Student: The target is a DUF6527 family protein from Acinetobacter, possibly a single domain of it, and the binder is a nanobody.

Target sequence: MKVQDFDGWYEHKCPGCNELHFIAVDEPFENGQQWTFNRDVNKPTFSPSINIVGKCHYFIKDGFIQYCSDSKHELAGQTIELPDMG

Starting nanobody: EVQLQESGGGLVQAGGSLRLSCAASGSNISDKIMGWYRQAPGKQREVVAVILTNGSTKYVDSVKGRFTISRDNAKNTVYLQMNSLKPEDTAVYYCNVLELLIYSVDEWGKGTLVTVSS

Computed backbone of the complex, before any changes:
């Protein structure tokens, strides 16, 4: 699976940051942000984009991570397949 | 700015209990989301438990009902009570602050080793 449930939030690996990121789906983050999710852990789509300002900006669509050009790492502007969680 | 120090790890038999502590200094943690993470040998670091500023808690499925995250804001400390420990809980355990928008984990301390023998 490319994304994993964490008690109402979902987590995924970010190859660009070499970290795990959370996305609020069933419960929002405390700042009220929340995303829609197609419920496919093998070909996930989240909407809208995920923007960690100054660090990483991307879309996740059909199991691929699409980095925006303003991302602050070597994969900026590239689209790659999301790695499996493990 | 905040410095975190994990303690309370050790060697314990399967079925046993341990309580981990995460003492914070340099900044107050009362308005921060705090988490416990673990890294087993040869595995990626994983989130184990999170406590939100309003006191709500979240857990990875494998520890639900066995682990309890709590905080004492007066002591600027976060705890992880680990009961019914299993060999698969063997890992170095870390605490850290979580950012609200996207939970990126910045700097890591040395952690505290928990070894669960069968």
């Amino acid at each position: 699976m490319k994304v994993q449930d964490f008690d109402g939030w979902y987590e995924h690996k970010c190859p660009g940051c070499n970290e795990l990121h959370f996305i609020a789906v069933d419960e929002p983050f405390e700042n009220g942000q929340q995303w829609t999710f197609n419920r496919d852990v093998n070909k996930p789509t989240f909407s809208p984009s995920i923007n960690i300002v100054g660090k990483c900006h991307y879309f996740i669509k059909d199991g691929f991570i699409q980095y925006c050009s303003d991302s602050k790492h070597e994969l900026a502007g590239q689209t790659i397949e999301l790695p499996d969680m493990g | 700015e905040v410095q975190l120090q994990e303690s309370g790890g050790g060697l314990v038999q399967a079925g046993g209990s341990l309580r981990l502590s995460c003492a914070a200094s340099g900044s107050n943690i009362s308005d921060k989301i705090m988490g416990w993470y673990r890294q087993a040998p040869g595995k990626q670091r994983e989130v184990v438990a999170v406590i939100l500023t309003n006191g709500s808690t979240k857990y990875v499925d494998s520890v639900k009902g066995r682990f309890t995250i709590s905080r004492d804001n007066a002591k600027n400390t976060v705890y992880l009570q680990m009961n019914s420990l299993k060999p698969e809980d063997t890992a170095v355990y870390y605490c850290n602050v979580l950012e609200l928008l996207i939970y990126s984990v910045d700097e890591w301390g040395k952690g505290t080793l928990v070894t669960v023998s069968s």

Numbering each chain sequentially, without an antibody scheme, where is the site?

Tutor: It spans the target's strand residues F6, W9, E19, L20, F22 and I52, and loop residues including D7, F29, E30 and N31. The nanobody approaches with its framework, CDR2 and CDR3. All structures and effects here come from computational prediction, and none is measured.

Student: The first candidate carries L52E in CDR2 and L100P, I102T and V105I in CDR3. How does it fare?

Tutor: Predicted affinity increases, making this the parent sequence. Like the leucine, E52 rests against the target's W9 and E30, but it adds a hydrogen bond to the E30 backbone, which may offset the nearby like charge. P100 only grazes target N31, T102 keeps contact with target I52, and I105's backbone bonds to target K55. The binder's V50 also gains target W9 and F22. No single substitution can take the credit.

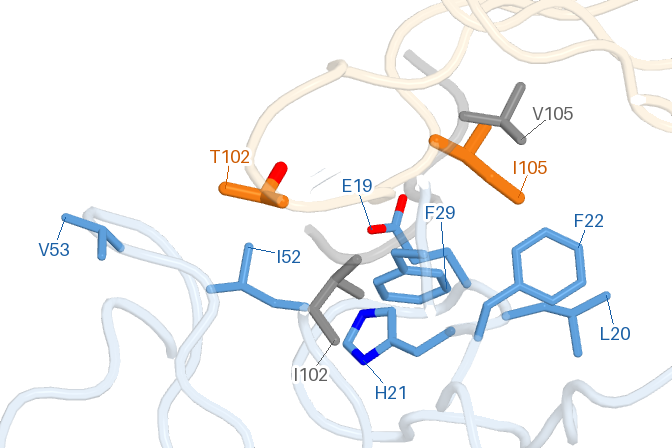
I102T and V105I near target E19, H21 and I52, with old side chains gray, new ones orange and target residues blue. In every panel, a dashed line is a polar contact in that particular model; the text counts only contacts that most of the models share.

Student: What about P100T, L101F and Y103N?

Tutor: They are predicted to weaken binding greatly. In the parent sequence, the binder's Y103 lies against target W9 and F29 and hydrogen-bonds to the E30 backbone. Asparagine holds none of this, and the nanobody repositions. T100 and F101 reach target F29, apparently without replacing the tyrosine.

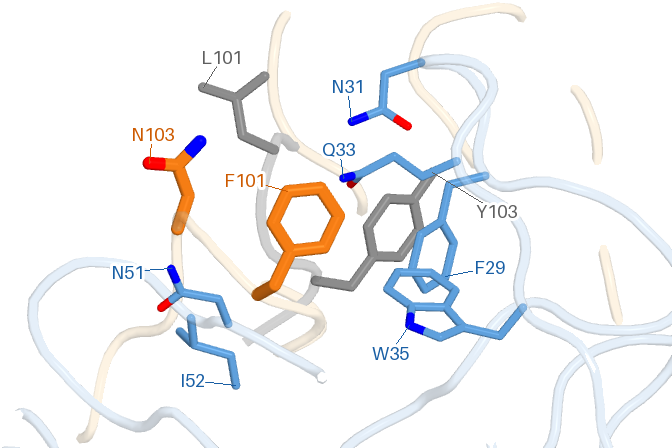
L101F and Y103N near target F29, N31 and I52, with the old binder overlaid on the new pose.

Student: And P100N, Y103D and S104R?

Tutor: The calculation strongly disfavors them. R104 trades contact with target I52 for a salt bridge to E19, and N100 meets target F29. But D103 loses the tyrosine's contacts and the binder moves, suggesting that a new charge pair cannot make up for that ring.

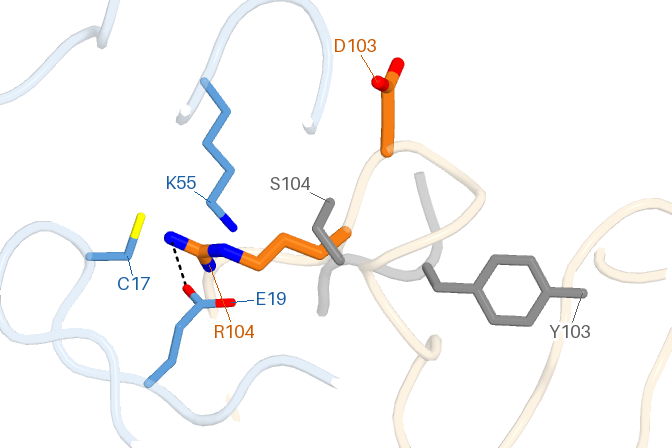
S104R and Y103D near target E19 and K55, with the old binder overlaid on the new pose.

Student: Further along CDR3, what do I105N and D106G do?

Tutor: Predicted affinity decreases. Position 105 loses its backbone bond to target K55 and merely brushes that region, while 106 has no lasting contact either way. Glycine might loosen the loop, though the contacts cannot show that.

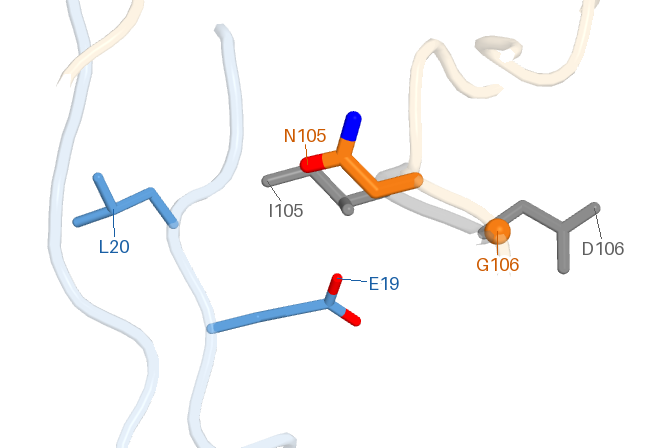
I105N and D106G beside target E19 and L20.

Student: Suppose we combine T53R, P100A, T102Y and Y103G.

Tutor: That is computed to be unfavorable. R53 forms a salt bridge with target E30, and Y102 takes over target W9 and F29 as G103 leaves them. The relocated ring may partly compensate, but binder K58 and L101 lose their hydrogen bonds to target D7 and N31.

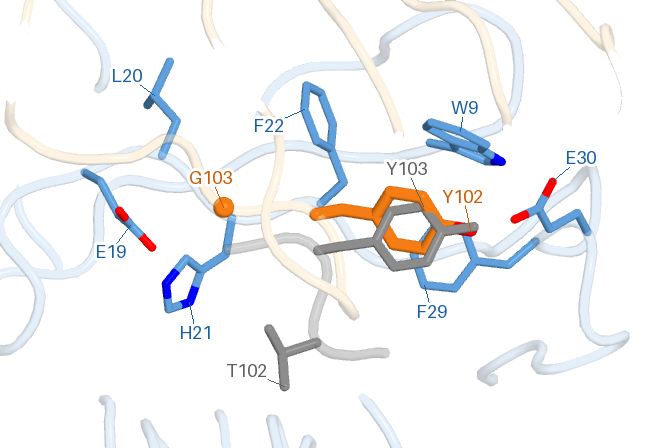
T102Y and Y103G near target W9, F22 and F29, with the old binder overlaid on the new pose.

Student: How about E52L, T102L, Y103F and D106Y?

Tutor: The calculation disfavors the set. L52 and F103 lack the polar groups that bonded to the target's E30 backbone. In an altered pose, F103 moves to target E19 and K55, L102 leaves target I52, and Y106 finds no partner.

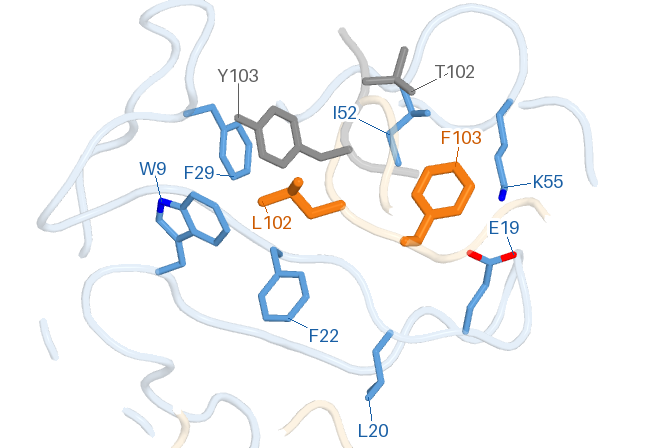
Y103F and T102L amid target W9, E19, F29 and K55, with the old binder overlaid on the new pose.

Student: What follows from V50P, N54G and I105L?

Tutor: Predicted affinity decreases sharply, and no reliable complex emerges, so new contacts cannot be read. In the parent sequence, V50 touches target F6, W9 and F22, and N54 sits against target E30. Proline could distort the strand that presents position 50.

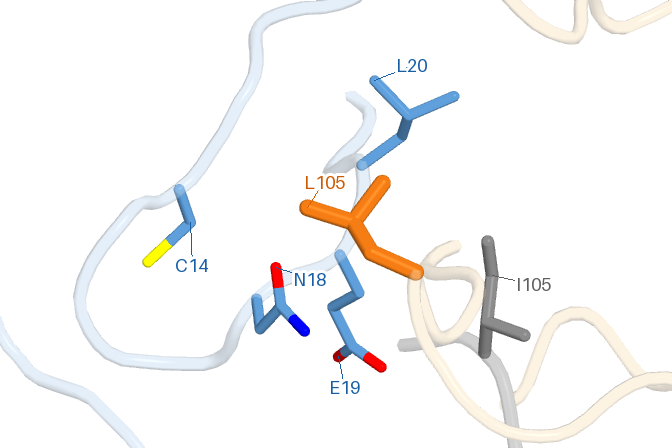
I105L near target E19 and L20, with the variant overlaid on the earlier design's pose.

Student: And K58N with Y103P?

Tutor: The pair is strongly disfavored by the calculation, with the binder's placement left uncertain. Lysine 58 normally lays its long chain against target F6, D7 and W9 and bonds to the D7 backbone. Changing it along with Y103 plausibly removes support on both sides of W9.

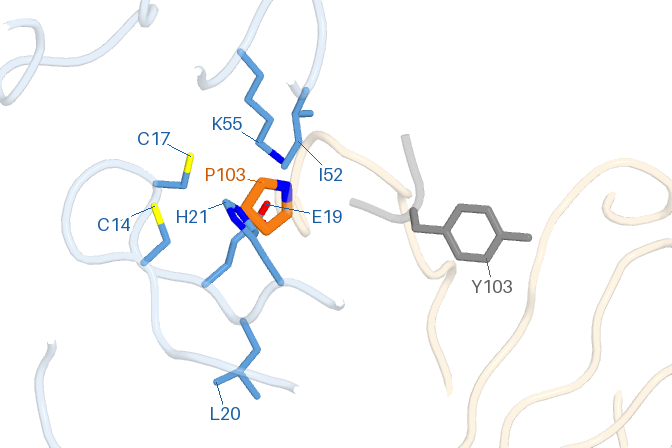
Y103P near target E19, H21 and I52, with the variant overlaid on the earlier design's pose.

Student: Take N54E, K58V, L101T and S104I.

Tutor: These are predicted to weaken binding substantially. V58 keeps the lysine's neighbors but cannot bond to target D7, E54 brings more negative charge beside target E30, and T101 loses the backbone bond to target N31. I104 adds contact with target K55, seemingly too little in return.

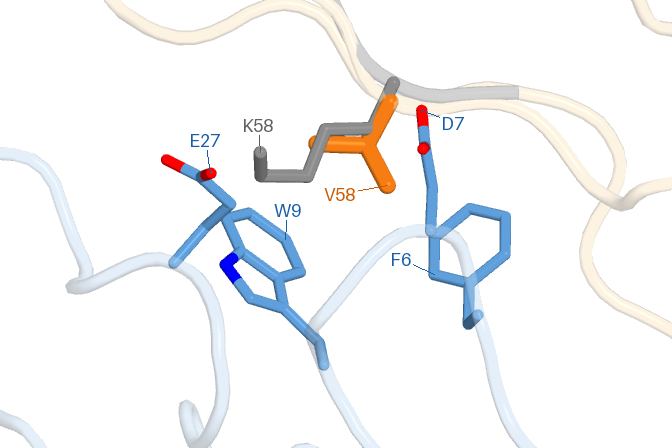
K58V beside target F6, D7, W9 and E27.

Student: What of the aromatics K58Y and T102W?

Tutor: They are computed to be highly unfavorable, with no dependable binding geometry. Bulky rings may not fit where lysine meets target W9 or threonine meets target I52, but that is conjecture.

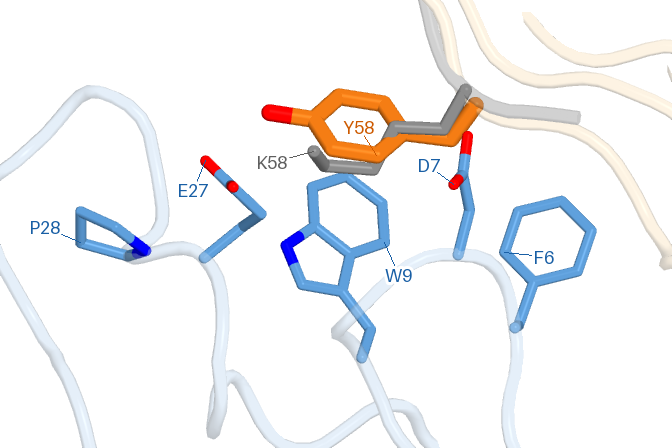
K58Y near target F6, D7, W9 and E27.

Student: How do L98I and D106L in CDR3 compare?

Tutor: They are predicted to strengthen binding and join the parent sequence. The contacts explain little: I98 touches target F22 less than leucine did, L106 has no stable partner, and framework Y37 gains target L20. Removing a negative charge may help against this acidic target, though the earlier candidates that replaced D106 did not improve.

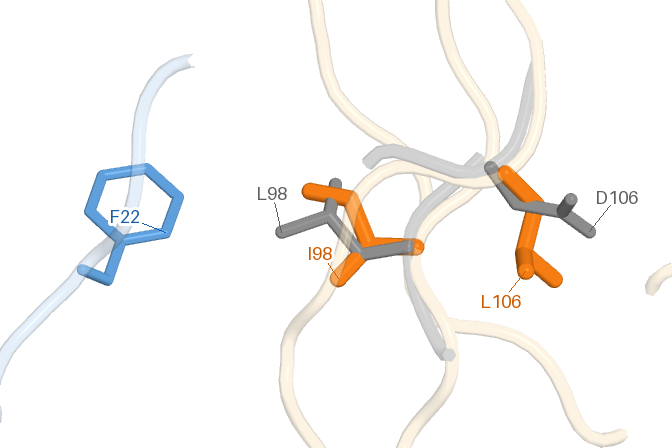
L98I and D106L with target F22.

Student: What happens with E52F and L101V?

Tutor: Predicted affinity decreases steeply. F52 keeps target W9 but loses E30, and V101 loses the backbone bond to target N31. Binder V50 also parts from target W9 and F22, so the disturbance seems to spread through CDR2.

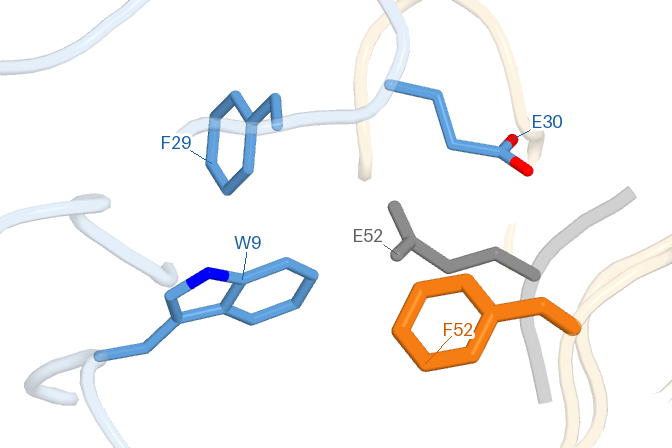
E52F beside target W9, F29 and E30.

Student: And E52L, P100L and Y103F together?

Tutor: The calculation disfavors them heavily. F103 stays against target W9 and F29, and L100 reaches target E30, yet the bonds from positions 52 and 103 to the E30 backbone vanish. Binder V50 again loses target W9 and F22. Nonpolar contact alone appears insufficient here.

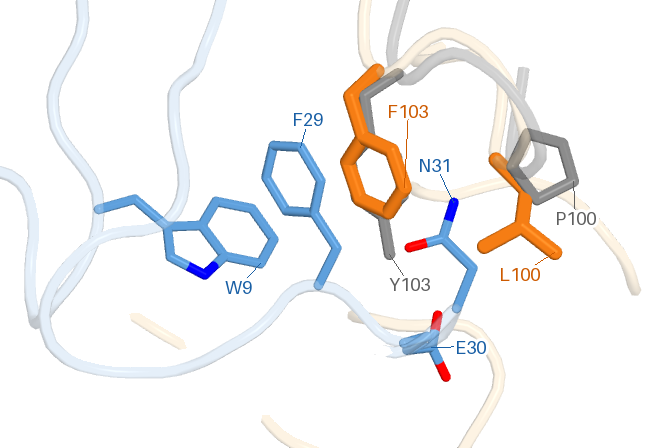
Y103F and P100L near target W9, F29, E30 and N31.

Student: What about S104A, I105A and L106H?

Tutor: They are predicted to weaken binding. A104 meets target H21, H106 skims target E19, and the backbones of A105 and Y103 pair with target L20 and F22. However, binder L101 loses its bond to N31 and V50 loses F22, so the new pairing may displace a better arrangement.

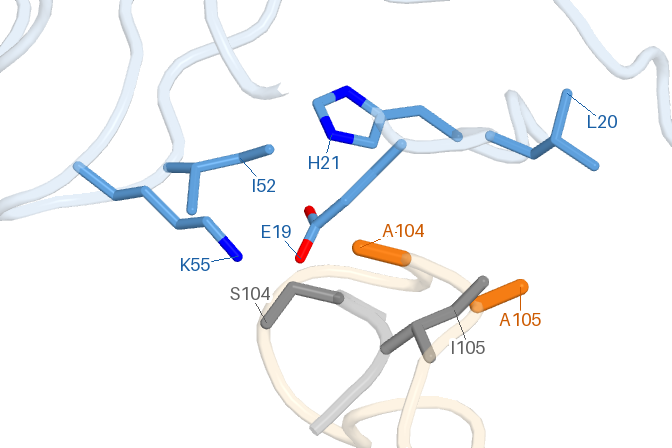
S104A and I105A near target L20, H21 and I52.

Student: Consider V50A, Y59N, Y103E and S104T.

Tutor: The result is computed to be very unfavorable. A50 reaches only F6 among the target's aromatics, E103 keeps only target F29, and T104 makes no stable contact. Binder E52 and N54 also lose their bonds to target E30. N59 preserves the backbone bond to target D7, so the losses around W9 and E30 look the likelier cause.

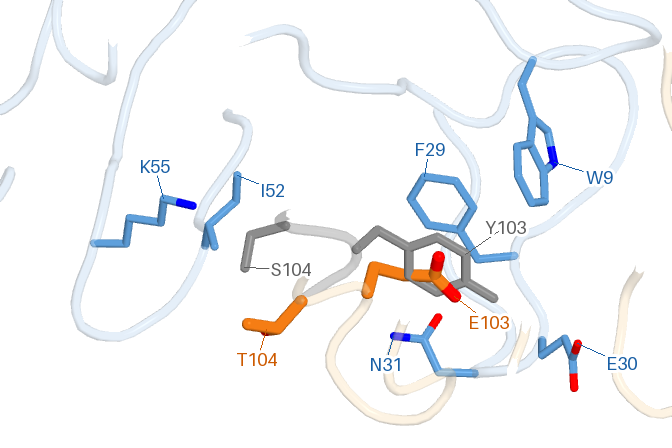
Y103E and S104T near target W9, F29, E30 and I52.

Student: What do I33V in CDR1, E99D and S104P bring?

Tutor: Predicted affinity increases, and all three enter the parent sequence. Binder positions 33 and 99 stay off the target, while P104 settles against target I52, which serine only grazed. The backbones of P100 and L101 gain bonds to target N31 and Q33. Proline may steady CDR3, although its effect is not isolated.

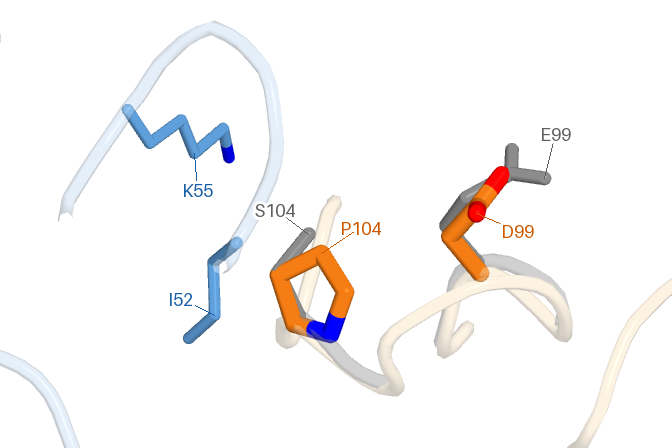
S104P and E99D near target I52 and K55.

Student: How about K58R, Y59L, T102P and Y103Q?

Tutor: A large decrease in affinity is predicted. R58 reproduces the lysine's contacts, but L59 loses the bond to target D7, P102 leaves target I52, and Q103 keeps nothing of the tyrosine's hold. The nanobody reorients, pulling its Y37 away from target E11 and L20.

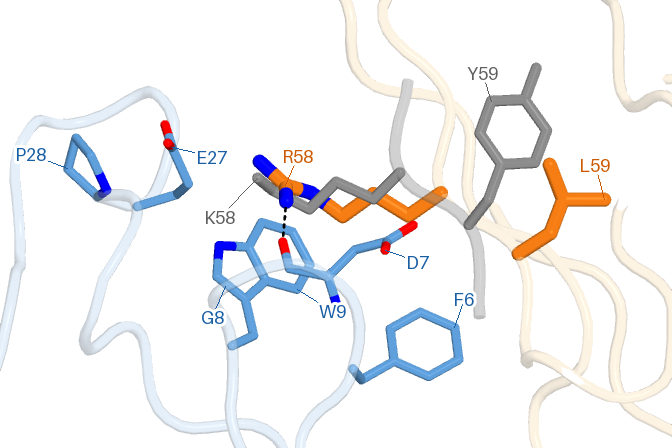
K58R and Y59L beside target F6, D7 and W9.

Student: And N28S, V33I, L101R and I105V?

Tutor: They are strongly disfavored by the calculation. The CDR1 positions remain clear of the target. R101 keeps the bond to target N31 but loses Q33, P100 loses its own N31 bond, and V105 loosens from target E19. These modest changes do not fully explain so large a drop.

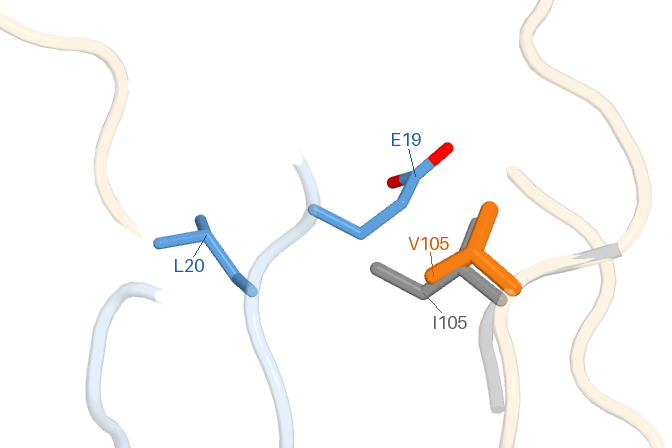
I105V beside target E19 and L20.

Student: What does L101I with Y103S do?

Tutor: It is predicted to weaken binding considerably. I101 touches target F29 and N31 but loses the backbone bonds to N31 and Q33. S103 gives up the tyrosine's contacts, and binder P100 moves against target W9 and F29, apparently a poor stand-in.

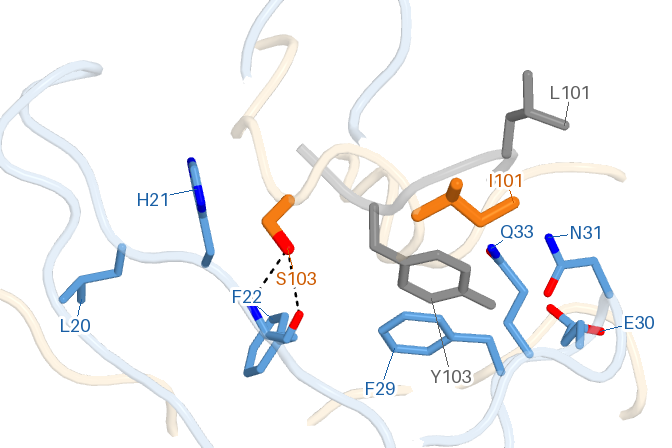
Y103S and L101I near target F29, E30, N31 and Q33.

Student: Which design is best overall?

Tutor: The one carrying I33V, L52E, L98I, E99D, L100P, I102T, S104P, V105I and D106L. Its predicted affinity is far above the starting nanobody's, and its modelled interface is confident.

Final sequence: EVQLQESGGGLVQAGGSLRLSCAASGSNISDKVMGWYRQAPGKQREVVAVIETNGSTKYVDSVKGRFTISRDNAKNTVYLQMNSLKPEDTAVYYCNVIDPLTYPILEWGKGTLVTVSS

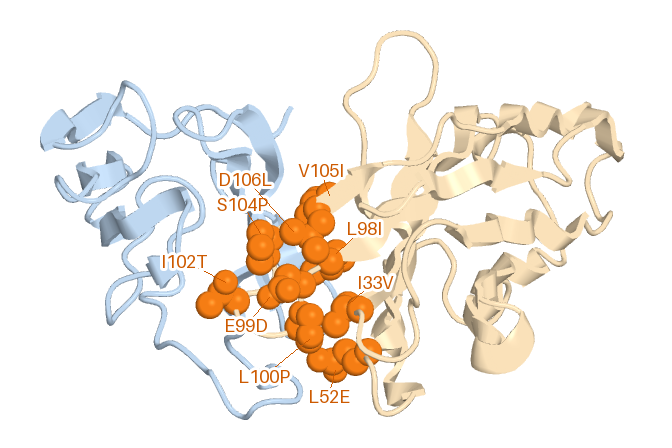
The final complex, with the target pale blue, the binder pale orange and side chains that differ from the start as orange spheres.

Student: So what does this target want from a binder?

Tutor: The predictions favor covering its aromatic residues while hydrogen-bonding to the neighboring loop backbones. Binder V47 and V50 supply compact nonpolar contact around F6 and F22. Y103 offers a ring for W9 and F29 and a bond to the E30 backbone, which E52 also engages. K58 provides a long chain with a polar tip for D7. In CDR3, the backbones of P100 and L101 hold target N31 and Q33, while small T102 and P104 meet target I52. Framework Y37, Q44, K64 and W108 add polar links to target E11, K13, D7 and E19.

The calculation disfavors candidates that replace Y103, K58 or L101, shrink or kink V50, or make position 52 nonpolar again, and new salt bridges do not rescue them. Since substitutions always come in groups, these preferences remain inferences.